Mutating a nanobody against ATP synthase subunit delta

The target is ATP synthase subunit delta from Coprococcus sp. OM04-5BH, and the binder is a 117-residue nanobody.

Target sequence: MPMTQKTINFARVLLELGMDGSKLQEVRQIFADNPLLVDALICPVVSKKEKLQVVDRLFEGEIKNFLKVLCENDGIDELFEILDCYEKMKLEADNVLCATLVYVTPPDAEQKKKIEDFLCKKYNRTSVRLDMVKDESLLGGFVIKTMDREYDWSLAGRHRMMTQKLVMR

Starting nanobody: QVQLAESGGGLVQPGGSLRLSCSASGGTSGIYSMGWYRQAPGKQRELVASINVNMDFLTNYADSVKGRFTISRDNVEKRVYLEMNNLKPEDTAVYYCNAVIKIRFYWGQGTQVTVSS

Residues are numbered sequentially along each chain, not by an antibody scheme. The target's site combines a helical face, where F31 and F80 lie among acidic D39, D77 and D84, with strands that include C98 and D131. All structures are computed, and every statement about binding is a prediction from a modeled interface.

The first mutant changes the binder's CDR3, with I to H at position 103 and R to E at position 104. I103 sits against target F31, V38, I42, I76, D77 and F80, while R104 forms a salt bridge with target D39. The mutant is predicted to bind far less strongly than the starting design, and it cannot be placed reliably. A polar ring in a greasy pocket and an acid facing an acid are both plausible causes.

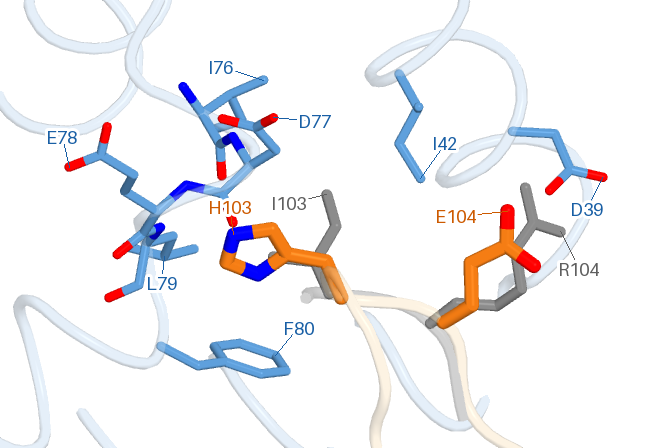
I to H at 103 and R to E at 104, overlaid on the earlier pose near target D39, I42 and F80, with old side chains gray, new ones orange and target residues blue. Here and below, any dashes link polar atoms that lie close in one sampled model; the text follows the consensus of the predictions, so the two can differ.

Next come F to L at position 57, K to R at 102 and F to R at 105. F57, in CDR2, rests on target C98, A99, T100 and D131; K102 pairs with target D77; F105 touches target F31, A32 and F80. The result is a large predicted loss of affinity, with no dependable pose. Burying arginine among those target rings may be costly.

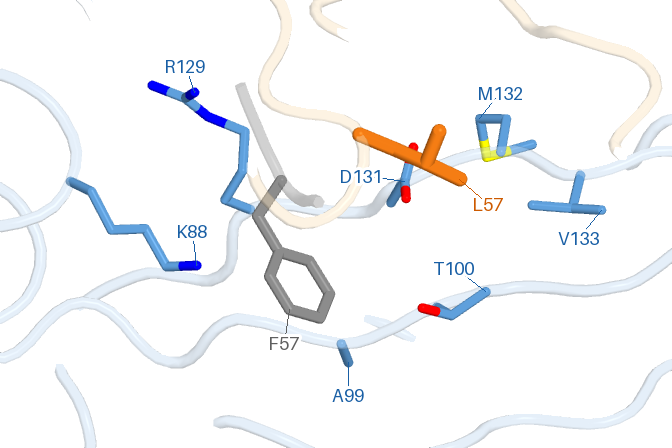
F to L at 57, overlaid on the earlier pose near target A99, T100 and D131.

The third mutant changes D to P at position 56, where the CDR2 aspartate lies close to target D131. Relative to the starting design, this is predicted to favor complex formation. P56 now leans on D131, and binder Y32 gains hydrogen bonds to target D84 and the backbone of F80. Relief of a close approach between like charges probably helps. This becomes the best design so far, and P56 carries forward.

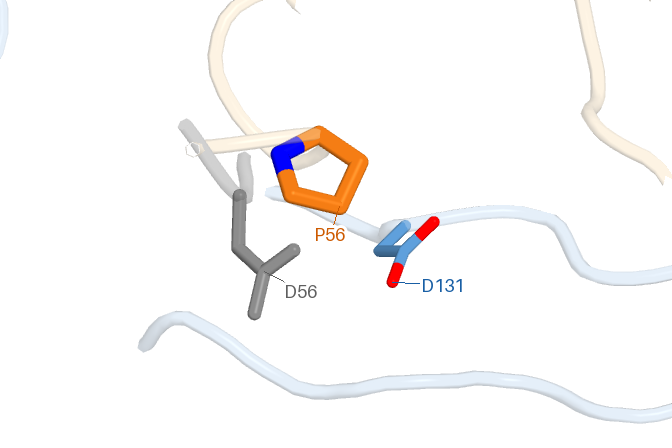
D to P at 56, beside target D131.

Mutant four combines L to G at position 58, I to L at 103 and R to Y at 104. L58 lies against target D84, E87 and K88, I103 fills its pocket, and R104 reaches target V38 and D39. Modeled binding is far weaker than for the best design so far. With no trustworthy pose, this mutant alone cannot separate the three effects.

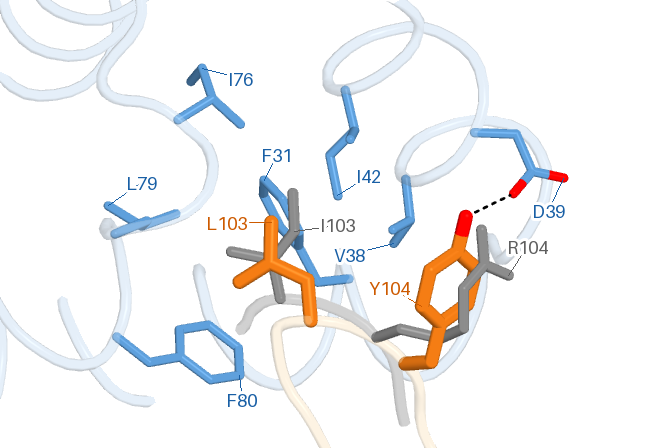
I to L at 103 and R to Y at 104, near target F31, V38, D39 and F80.

The fifth has Y to R at position 32, K to H at 102 and R to W at 104. Y32, in CDR1, contacts target F80, E81 and D84, while K102 and R104 pair with target D77 and D39. Predicted affinity drops sharply, and the placement is uncertain. Giving up both CDR3 salt bridges is a reasonable suspect.

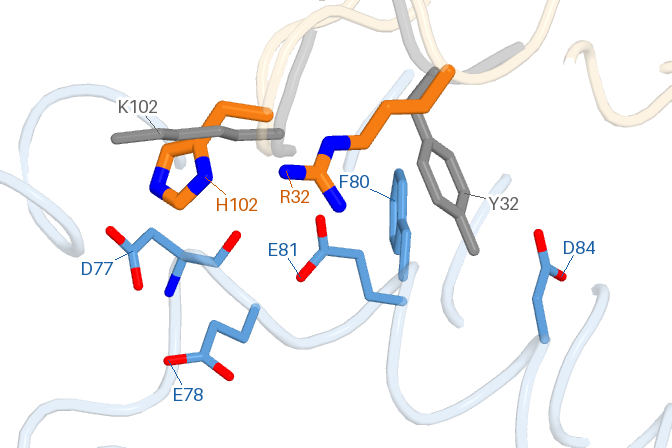
Y to R at 32 and K to H at 102, overlaid on the earlier pose near target D77, F80 and D84.

The sixth changes N to Y at position 52, where the CDR2 asparagine hydrogen-bonds to target D84. In the prediction, this strongly disfavors the complex, leaving no reliable pose. Tyrosine may be too bulky to make the same short polar contact.

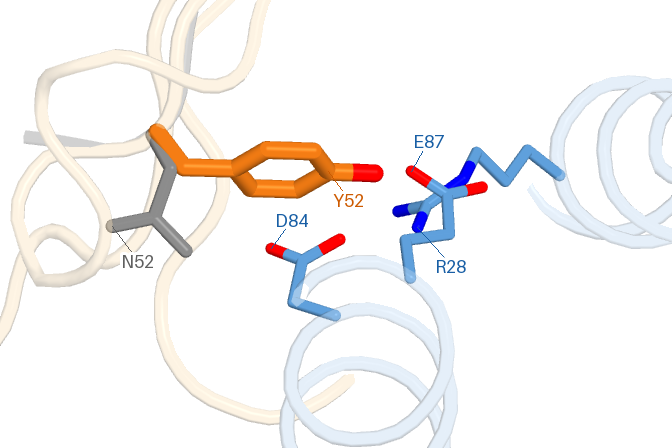
N to Y at 52, overlaid on the earlier pose near target R28, D84 and E87.

Now L to G at position 58 is made alone, removing the side chain that meets target D84, E87 and K88. The mutant is expected to bind about as strongly as the best design so far. G58 only grazes target D131, but binder F57 and T59 gain hydrogen bonds to it, while binder R73 loses its salt bridge there. These shifts may cancel out. L58 is retained.

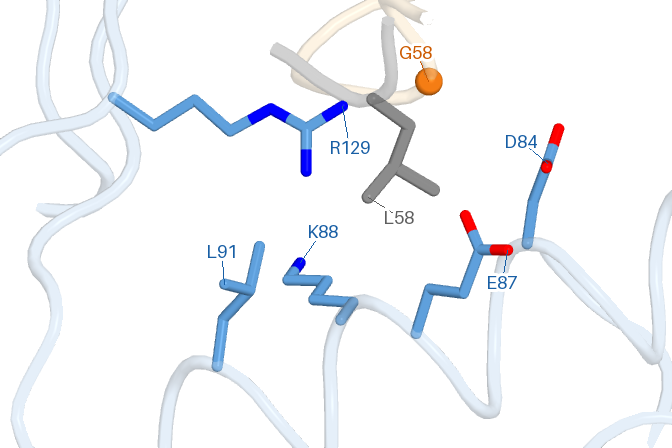
L to G at 58, near target D84, E87 and K88.

Mutant eight has I to R at position 103, R to Y at 104 and F to M at 105. These CDR3 residues cover the target's F31 and F80 patch and its nearby D39. Computed affinity falls steeply, and no convincing pose emerges. A buried charge, a lost salt bridge and a missing ring could each contribute.

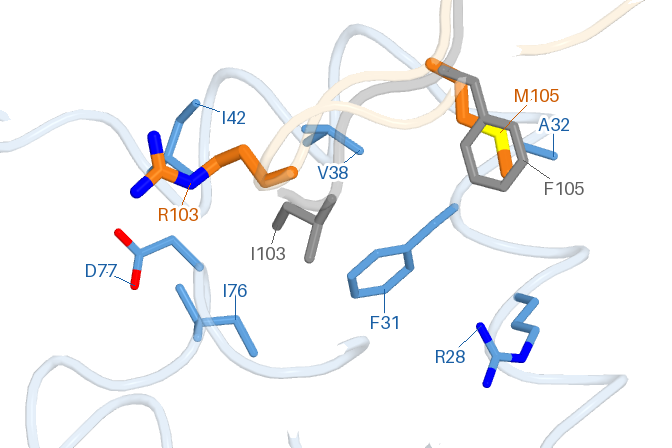
I to R at 103 and F to M at 105, overlaid on the earlier pose near target F31, A32 and I42.

The ninth pairs F to Y at position 57 with F to L at 105. F57 currently touches target C98 and D131, and F105 touches target F31, A32 and F80. The pair is predicted to disfavor the complex. Y57 keeps C98 and trades D131 for target L91, L105 retains only A32, and binder Y32 loses its hydrogen bonds to the target. Leucine may cover the aromatic patch less well than a flat ring, though neither mutation is isolated.

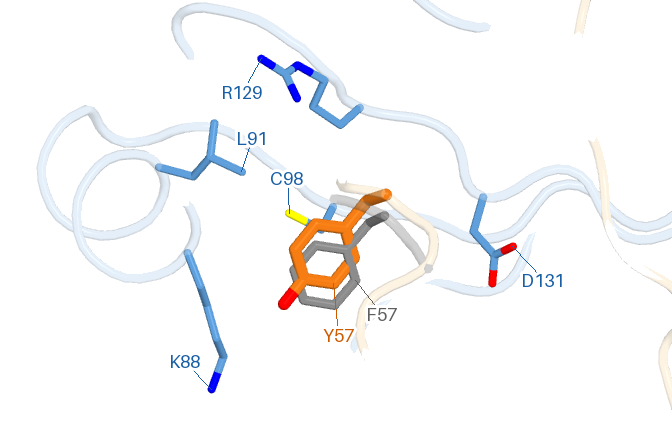
F to Y at 57, near target L91, C98 and D131.

The tenth combines F to S at position 57, the residue on target C98 and D131, with I to L at 103, in the pocket by target F31 and F80. It is predicted to bind far more weakly, without a settled pose. Serine offers little packing surface, but the leucine could also be responsible.

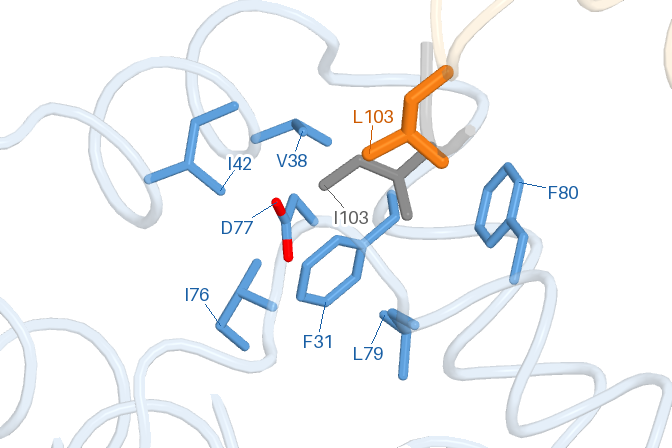
I to L at 103, near target F31, I42 and F80.

The eleventh makes I to L at position 103 by itself, in that same pocket. Again there is a large predicted loss of affinity and no reliable placement. The two side chains are equally large and similarly greasy, so shape probably matters: isoleucine branches next to the backbone, leucine one carbon farther out. This mutation could by itself account for mutants four and ten.

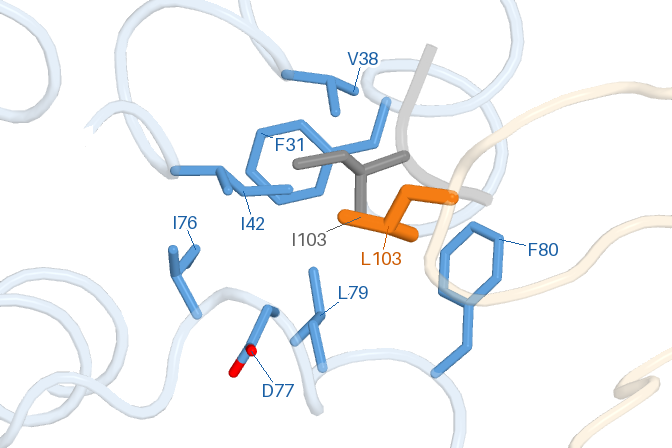
I to L at 103 alone, among target F31, V38, I76 and F80.

Mutant twelve has P to E at position 56, R to N at 104 and F to R at 105. P56 touches target D131, R104 pairs with target D39, and F105 lies on target F31 and F80. Complex formation is strongly disfavored in the model, and the pose is unresolved. Losing the salt bridge or the ring might explain it.

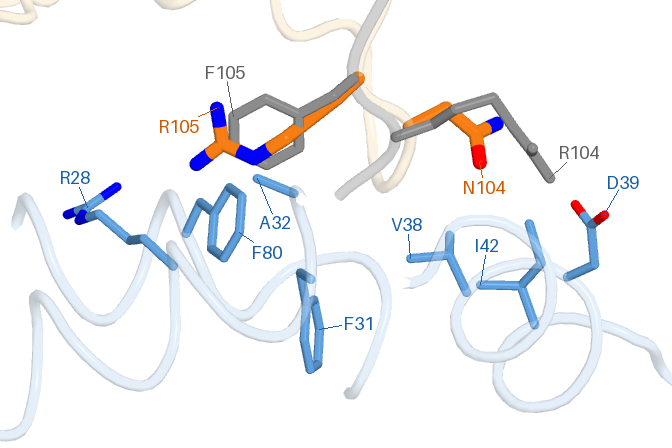
R to N at 104 and F to R at 105, overlaid on the earlier pose near target F31, D39 and F80.

The thirteenth combines N to K at position 54 with I to V at 103. N54, in CDR2, has no lasting target contact, whereas I103 fills the pocket. This mutant is predicted to bind more strongly than the best design so far. K54 makes no lasting contact either, and V103 keeps target F31, D77 and F80 but lets go of V38, I42 and I76. Valine branches like isoleucine, which may be why it fits, although the contacts do not explain the gain. Both mutations carry forward.

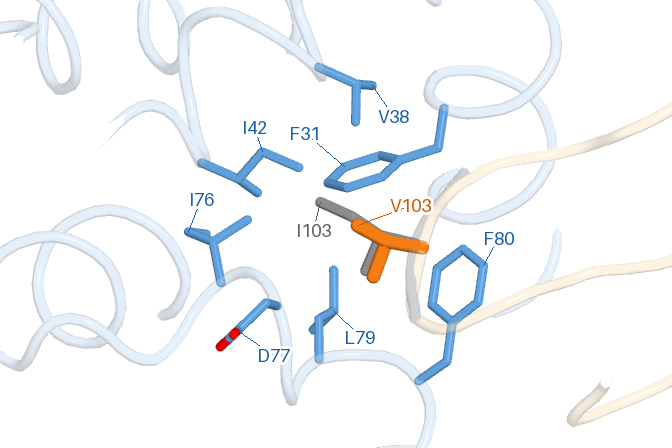
I to V at 103, near target F31, D77 and F80.

The fourteenth has Y to V at position 32 and K to I at 102. Y32 touches target F80 and E81 and hydrogen-bonds to D84; K102 pairs with target D77. Predicted affinity falls heavily, with no credible pose. Neither replacement can bond to a carboxylate, which likely matters on this acidic helix.

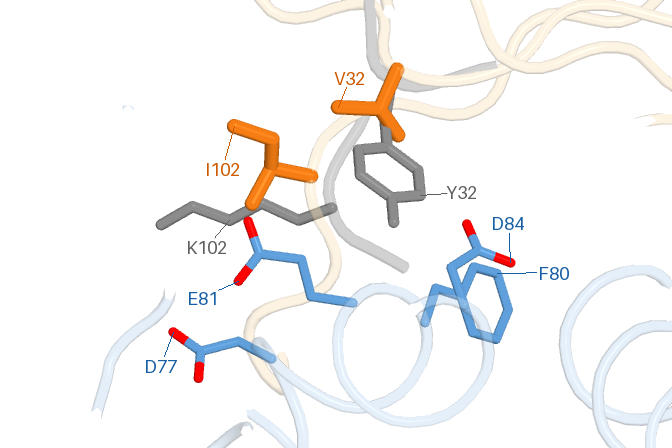
Y to V at 32 and K to I at 102, overlaid on the earlier pose near target D77, F80 and D84.

The fifteenth brings Y to R at position 32, P to E at 56 and F to H at 105. Y32 meets target F80, E81 and D84, P56 touches target D131, and F105 contacts target R28, F31, A32 and F80. Relative to the best design so far, these are predicted to favor the complex. R32 still touches F80 and E81 and forms a salt bridge with D84. H105 keeps F31, A32 and F80. E56 hydrogen-bonds through its backbone to target K88 and shows no close approach to D131. The new charge pair and retained ring may help, but none of the three is isolated, and all are kept. R32 and E56 also appeared in mutants five and twelve, which suggests that their companion mutations caused those losses.

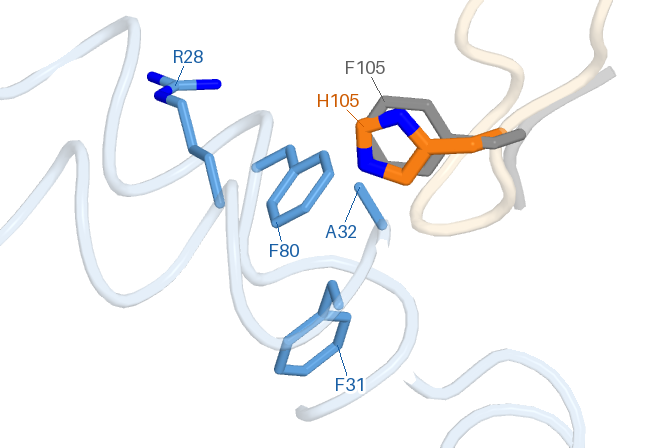
F to H at 105, near target R28, F31, A32 and F80.

This mutant is the overall best, predicted to bind far more strongly than the start. It differs by R32, K54, E56, V103 and H105.

Final nanobody: QVQLAESGGGLVQPGGSLRLSCSASGGTSGIRSMGWYRQAPGKQRELVASINVKMEFLTNYADSVKGRFTISRDNVEKRVYLEMNNLKPEDTAVYYCNAVIKVRHYWGQGTQVTVSS

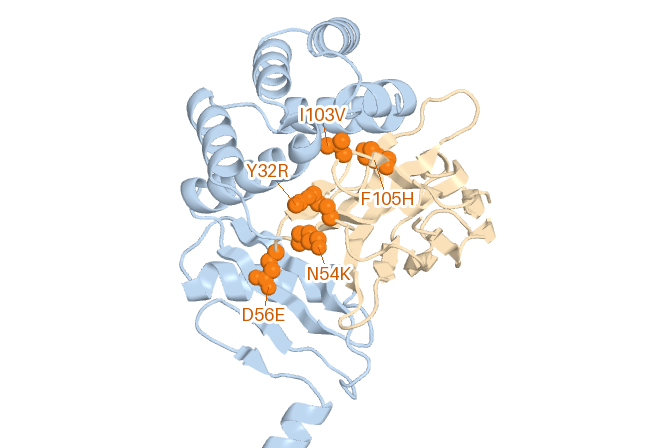
The final complex, with the target pale blue, the binder pale orange and side chains that differ from the start as orange spheres.

The predictions favor a binder that covers target F31 and F80 with valine or isoleucine at 103 and a flat ring at 105. Around that patch, they favor K102 facing target D77, R104 facing target D39, and N52 with arginine or tyrosine at 32 facing target D84. Every mutant altering 102 or 104 scores far worse, though always with other mutations present. On the target's strands, the best design keeps F57 against C98, along with backbone hydrogen bonds from the untested framework residues R73 and N75. Position 58 appears forgiving. The predictions argue against leucine at 103, tyrosine at 52 and aspartate at 56, and, less directly, against arginine at 103 or 105.